The target is a death-on-curing family protein from Methanomicrobiaceae.

Target sequence: MVDLTVKMIIEVQIHIIMASKHQEDERTEGLVRDYGTLDYLVDEMNYINDSCTKAALMLHGIASRHPFYQGNKRTALAIAEIILMLEGGWYIAAEDEAIDLYVREVACYQHDLNEVKCWLQKNCQKM

Starting nanobody, numbered sequentially along the chain: QVQLQESGGGLVQPGGSLRLSCAASGTTLRFNLLGWYRQAPGKERELVASIFFDDSTKYAESVEGRFTISRDNVKNTLYLQMNSLKPEDTAMYYCRDMTLMSWGQGTQVTVSS

The two are predicted to dock like this:
Amino acid sequence: MVDLTVKMIIEVQIHIIMASKHQEDERTEGLVRDYGTLDYLVDEMNYINDSCTKAALMLHGIASRHPFYQGNKRTALAIAEIILMLEGGWYIAAEDEAIDLYVREVACYQHDLNEVKCWLQKNCQKM
Amino acid sequence: QVQLQESGGGLVQPGGSLRLSCAASGTTLRFNLLGWYRQAPGKERELVASIFFDDSTKYAESVEGRFTISRDNVKNTLYLQMNSLKPEDTAMYYCRDMTLMSWGQGTQVTVSS
């Protein structure tokens, strides 16, 4: 089981932003707009045993609730992939463009949590 | 700009060994989920080894016990040590920063007698 913490999520966001060349990302590393959302998502994982459901919770929750000023989509995807890999050796096998499109749709409230879970089930492969 | 540069591929006989390297620039590898993928002719790209920033590793069943992923945070380089190579390991090998969704250009490994 991955022991995911709010600190770990923020560290992943910091790394993503520091590697970015996008102008809108400048000086946003580590800037959390809504700590309450991060606390909520991490707490909710304590009631979930299924790794796919955990990954879907994080992907959907971070991408759609926007706890950061920048990097919400990229951080949501990264955290979901970390959970999938470490808890079962699963990885998202879809093309990068399809992943980017899907995560943008999630960020715009086009998919609910169950739809995200189903999408992950369809698009992940075991190592 | 993030760039990943693979090297170390080549032609090797069955049972031989190769060490692949992936040098990173524009990012540090210390905090990332990293992986080596391969794609054989006519097949889909597959993840064969991954390493997380706590140094935990995962391997595809087809390579476990033969391949070893590692990294050197000082040199900012990811490695894949490939031992006991088989013809079925013939593929283009790509390093990927899975956290940043960045790919290297690939390096060819050919295992043939």

All structures and binding outcomes described here are computational predictions, not measurements.

The first variant combines T27W and L33K in CDR1, where T27 grazes target A19 and L33 rests against target I82 and M85. With these edits, binding would probably be severely compromised. No reliable pose emerges, so there are no new contacts to interpret. Burying a lysine charge against hydrophobic residues is a plausible cause, although the tryptophan may contribute.

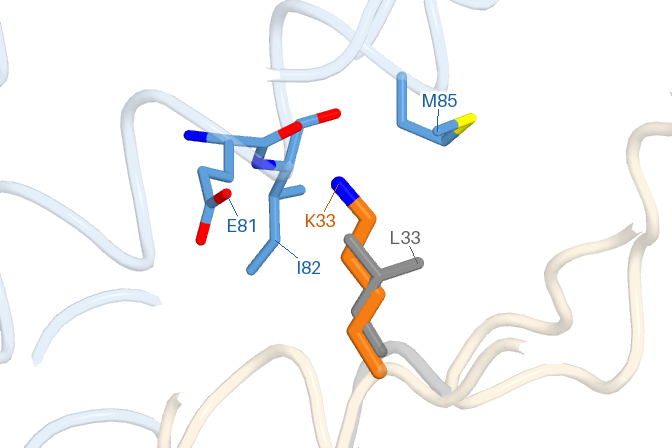
L33K is overlaid on the earlier pose near target E81, I82 and M85, with the old side chain gray, the new one orange and target residues blue. Here and below, any dashes link polar atoms that lie close in one sampled model; a bond that most other predictions lack is treated as absent in the text.

L100F replaces a CDR3 leucine that lies against target I16 and A19. The prediction is a large setback. The phenylalanine keeps both partners, but binder L33 loses target M85, and binder F52 exchanges target M8 and I82 for M85. The larger ring may fit only by displacing other parts of the interface.

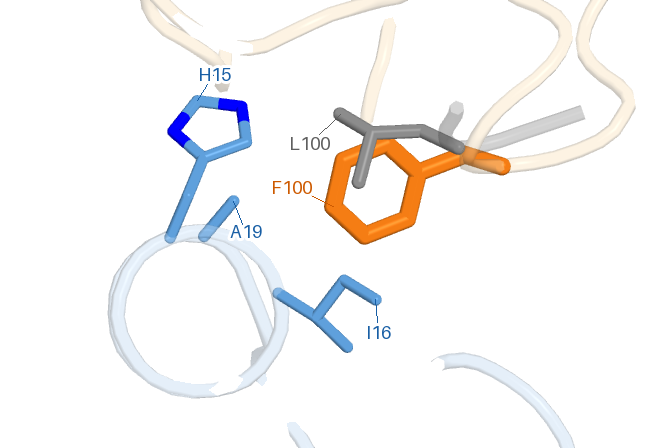
L100F is shown with target H15, I16 and A19.

N32Y and T99W enlarge a CDR1 residue that brushes target H15 and a CDR3 residue that sits against target I16, respectively. Predicted affinity worsens sharply. The variant cannot be placed on the target with confidence. Tryptophan may be too bulky for the threonine's site, but its effect cannot be separated from that of the tyrosine.

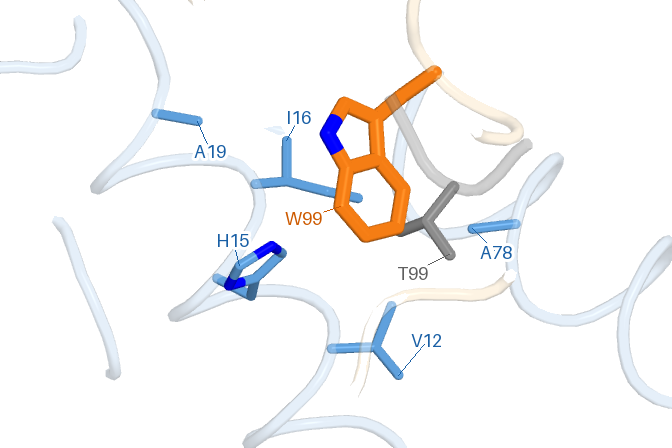
T99W is overlaid on the earlier pose among target V12, H15, I16, A19 and A78.

N32F changes only the CDR1 asparagine at the edge of target H15. Modelled engagement of the target intensifies greatly, and this variant replaces the starting design as the reference. F32 lies against H15, which also gains a hydrogen bond from binder D97. Binder V2 and K58 reach target A19 and G89, respectively, while binder M101 loses target D96 and I99. The phenyl ring probably covers the histidine better than asparagine does and may help seat the neighbouring loops.

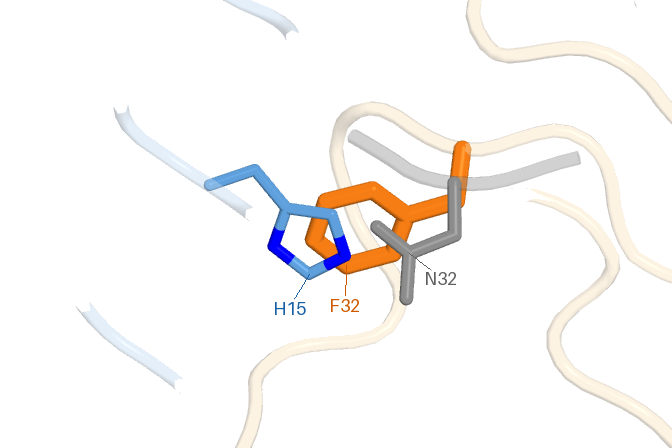
N32F is shown beside target H15.

F53W enlarges a CDR2 aromatic residue that contacts target M8. The edit is predicted to leave complex formation essentially unaffected and is not retained. The tryptophan spans target V2, M8 and I82, but neighbouring binder F52 gives up M8 and I82 for M85. Packing appears to be redistributed with little net benefit.

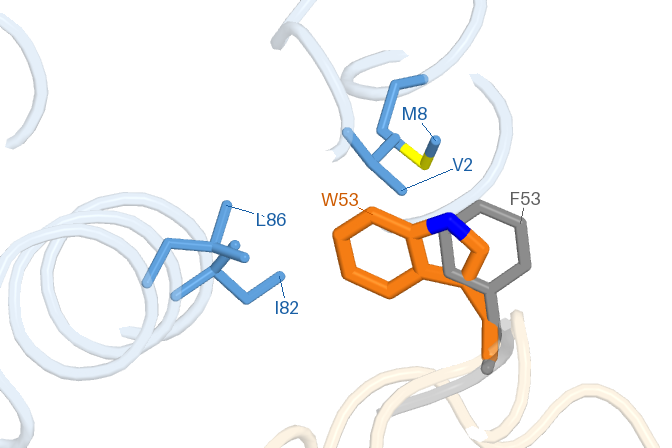
F53W is shown with target V2, M8, I82 and L86.

L33A and L100F alter two leucines, the first against target I82 and M85, the second against target H15, I16 and A19. The resulting binder is expected to grip far less firmly than the reference. A33 scarcely reaches I82, and F100 loses I16. The alanine probably leaves a hydrophobic gap, although L100F is already unfavorable alone and could account for the result.

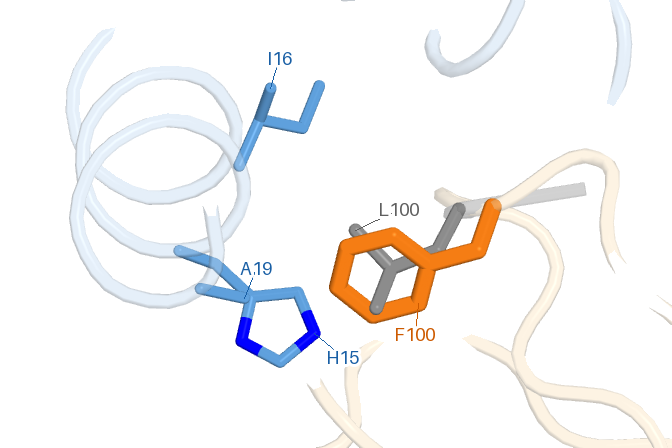
L100F is shown near target H15, I16 and A19.

F52W is paired with T99D. In the reference, F52 of CDR2 contacts target V2, M8, I82 and L86, while T99 contacts target H15. Binding is predicted to suffer greatly. W52 retains only I82 and L86, and D99 lies against H15 and target A78. Either a poorly fitting indole or the cost of partly burying a carboxylate could be responsible.

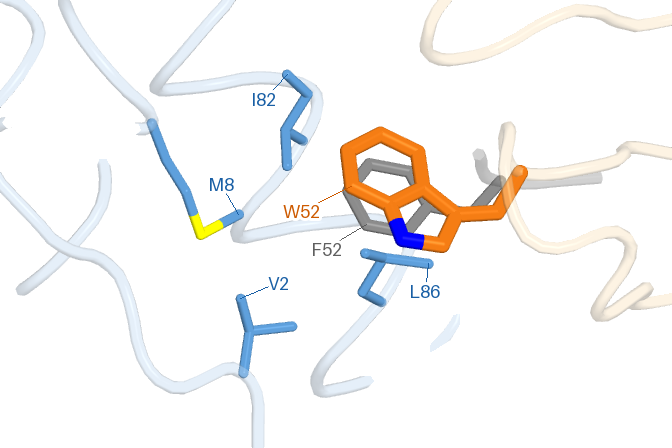
F52W is shown with target V2, M8, I82 and L86.

L100T and M101R change adjacent CDR3 residues, the leucine lying against target H15, I16 and A19 and the methionine against target L77. The computed result is an improvement, and both edits enter the reference. T100 keeps H15 and I16, and R101 keeps L77, so the contacts offer no clear explanation. Arginine may complement nearby target D96 while its aliphatic stem preserves packing, but neither edit is tested alone.

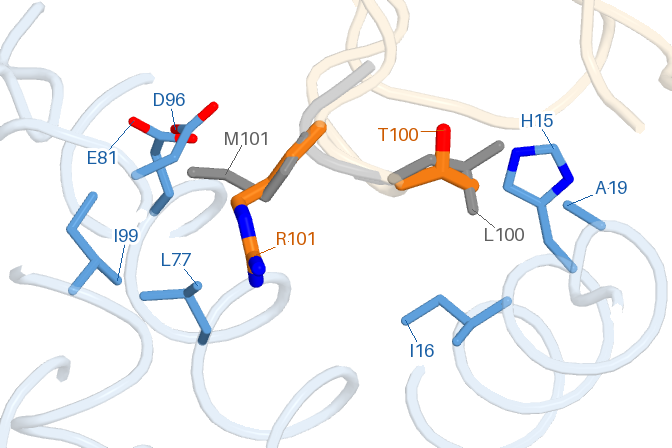
L100T and M101R are shown with target H15, I16, A19, L77, E81, D96 and I99.

Y59A and M98D affect residues with only glancing contacts, Y59 of CDR2 with target M127 and M98 of CDR3 with target E81, M85 and Y91. Predicted affinity falls steeply. A59 still brushes M127, D98 brushes only E81, and binder Y37 loses Y91. Repulsion between D98 and E81 is plausible, as is a loss of support within the nanobody when two large side chains are removed.

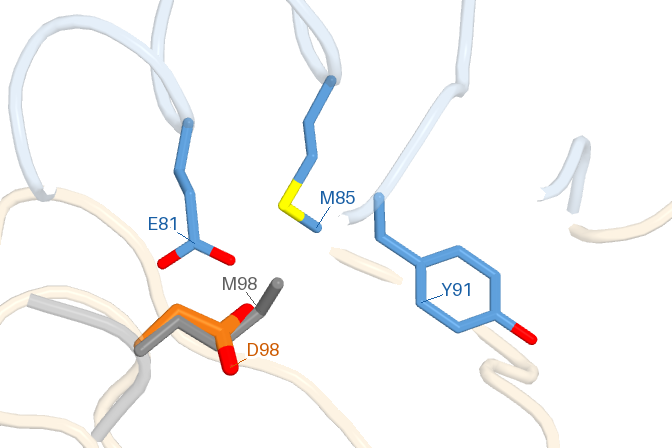
M98D is shown with target E81, M85 and Y91.

L33P and T99V replace the leucine on target I82 and M85 and the threonine on target H15 and I16. Engagement wanes markedly in the prediction. V99 keeps the threonine's partners, but P33 loses M85 and binder T100 loses I16. Proline may distort the backbone while covering less surface, and valine removes a potentially useful hydroxyl; their contributions remain unresolved.

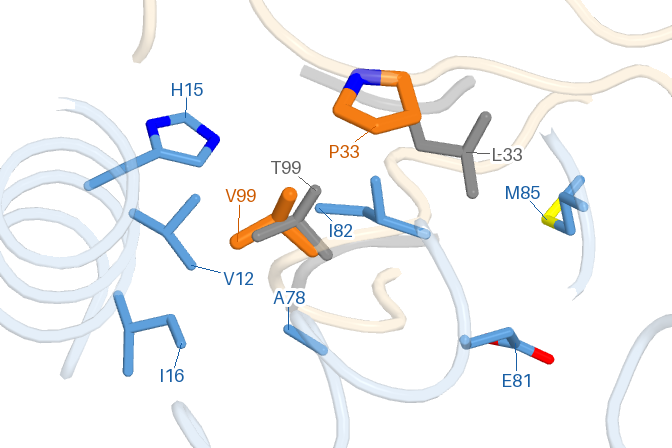
L33P and T99V are shown with target V12, H15, I16, A78, E81, I82 and M85.

L29S and F52L alter a CDR1 leucine with no persistent target contact and the CDR2 phenylalanine, which now rests on target L86. The pair is predicted to favor complex formation, and both edits are carried forward. S29 contacts and hydrogen-bonds to target H15, while L52 covers target M85 and L86. In the framework, Y37 loses its contact with target Y91, and L47 loses both M85 and its backbone hydrogen bond to Y91. The new hydrogen bond, a better-fitting leucine, or both may outweigh these losses.

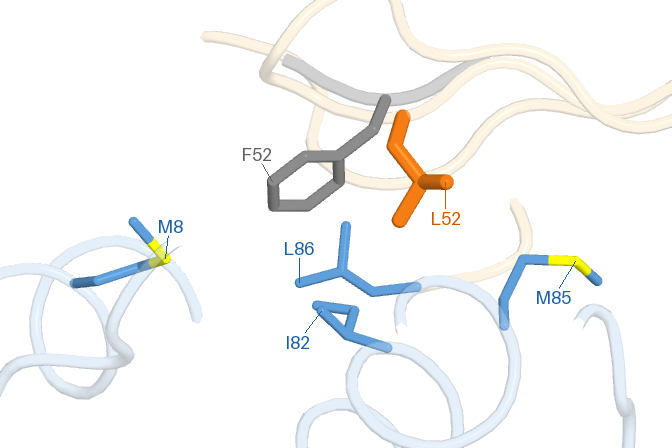
F52L is shown with target M8, I82, M85 and L86.

K58R exchanges basic residues at a CDR2 position that touches target M85, G89 and M127. This binder is expected to grip about as firmly as the reference, which stays unchanged. R58 hydrogen-bonds to the backbone of target M85 and L86 and reaches target G88, but it leaves M127, and binder L33 loses target I82. Gains and losses apparently cancel.

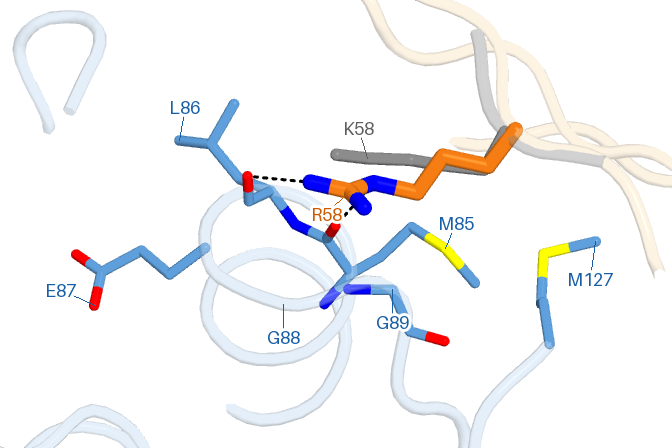
K58R is shown with target M85, L86, E87, G88, G89 and M127.

S50A removes the hydroxyl from a CDR2 serine lying against target M85 and M127. Predicted binding is essentially untouched, and the serine stays. A50 keeps both partners, and binder K58 gains a hydrogen bond to the backbone of target L86. The hydroxyl therefore seems dispensable.

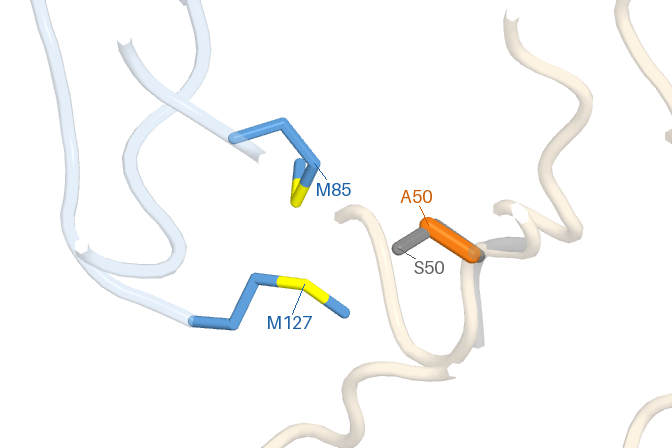
S50A is shown with target M85 and M127.

L33A and F53L shrink two hydrophobic residues, L33 against target E81, I82 and M85, and F53 against target V2 and M8. Together they amount to a large predicted setback. A33 has no lasting target contact, L53 only skims M8, and binder S50 and K58 both lose M85. Reduced hydrophobic coverage is the likely cause, although it cannot be assigned to one edit.

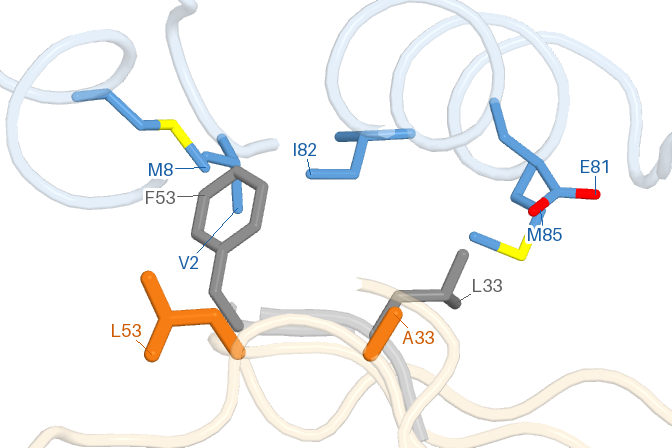
L33A and F53L are shown with target V2, M8, E81, I82 and M85.

S56A changes a CDR2 serine in marginal contact with target L86. Computed affinity is roughly maintained, and the edit is not adopted. The alanine makes no sustained contact with the target, consistent with a peripheral position that contributes little.

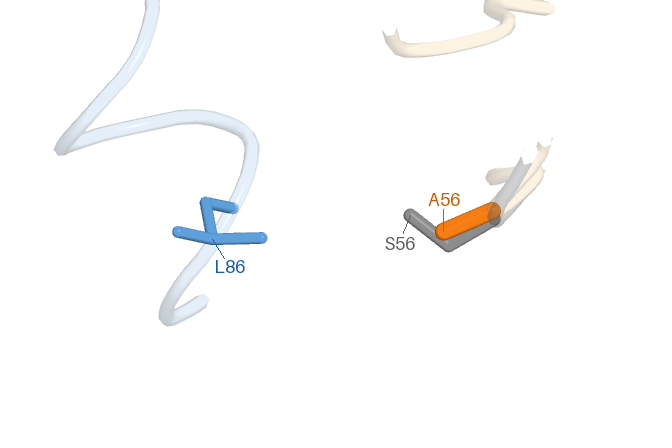
S56A is shown near target L86.

S50W places a tryptophan where the serine meets target M85 and M127. Modelled engagement weakens greatly. W50 keeps both partners and adds target G89, but binder F32, L33 and L52 lose target M8, E81 and M85, respectively. Since alanine is tolerated here, the indole's bulk probably pushes other side chains away from the target.

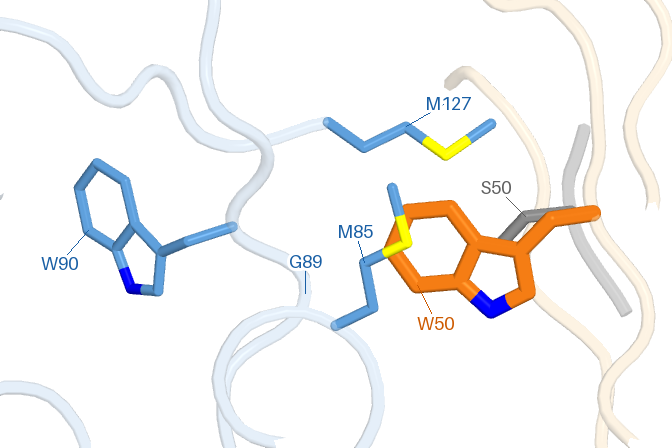
S50W is shown with target M85, G89, W90 and M127.

The best design overall carries L29S, N32F, F52L, L100T and M101R. It is predicted to bind far better than the starting nanobody, and its interface is modelled with confidence.

Final sequence: QVQLQESGGGLVQPGGSLRLSCAASGTTSRFFLLGWYRQAPGKERELVASILFDDSTKYAESVEGRFTISRDNVKNTLYLQMNSLKPEDTAMYYCRDMTTRSWGQGTQVTVSS

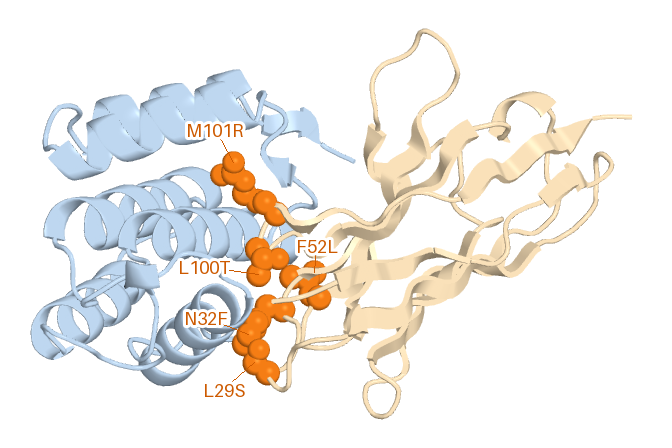
The final complex is shown with the target pale blue, the binder pale orange and the side chains that differ from the start as orange spheres.

The predictions favor a binder that surrounds target H15 with both packing and hydrogen bonds. Phenylalanine at binder position 32 gives the only gain traced to a single edit, and in the final model it covers target M8, E11, V12 and H15. Binder S29, D97 and the backbone of R30 hydrogen-bond to H15, while the compact T99 and T100 lie against target I16. Basic binder residues complement the target's acids, with R30 forming a salt bridge to E11, and R96 and R101 to D96. The benefits of S29 with L52, and of T100 with R101, are seen only as pairs.

At the hydrophobic surface formed by target I82, M85 and L86, the favored arrangement has leucines at binder positions 33 and 52 and a small serine or alanine at 50. Phenylalanine or tryptophan at 53 covers nearby target M8, and lysine and arginine serve about equally at 58. The predictions disfavor large rings at 50 and 100, where added bulk costs contacts elsewhere. They also disfavor every variant that replaces L33 or T99, and the one that puts an aspartate at 98 beside target E81, although this evidence comes entirely from paired edits.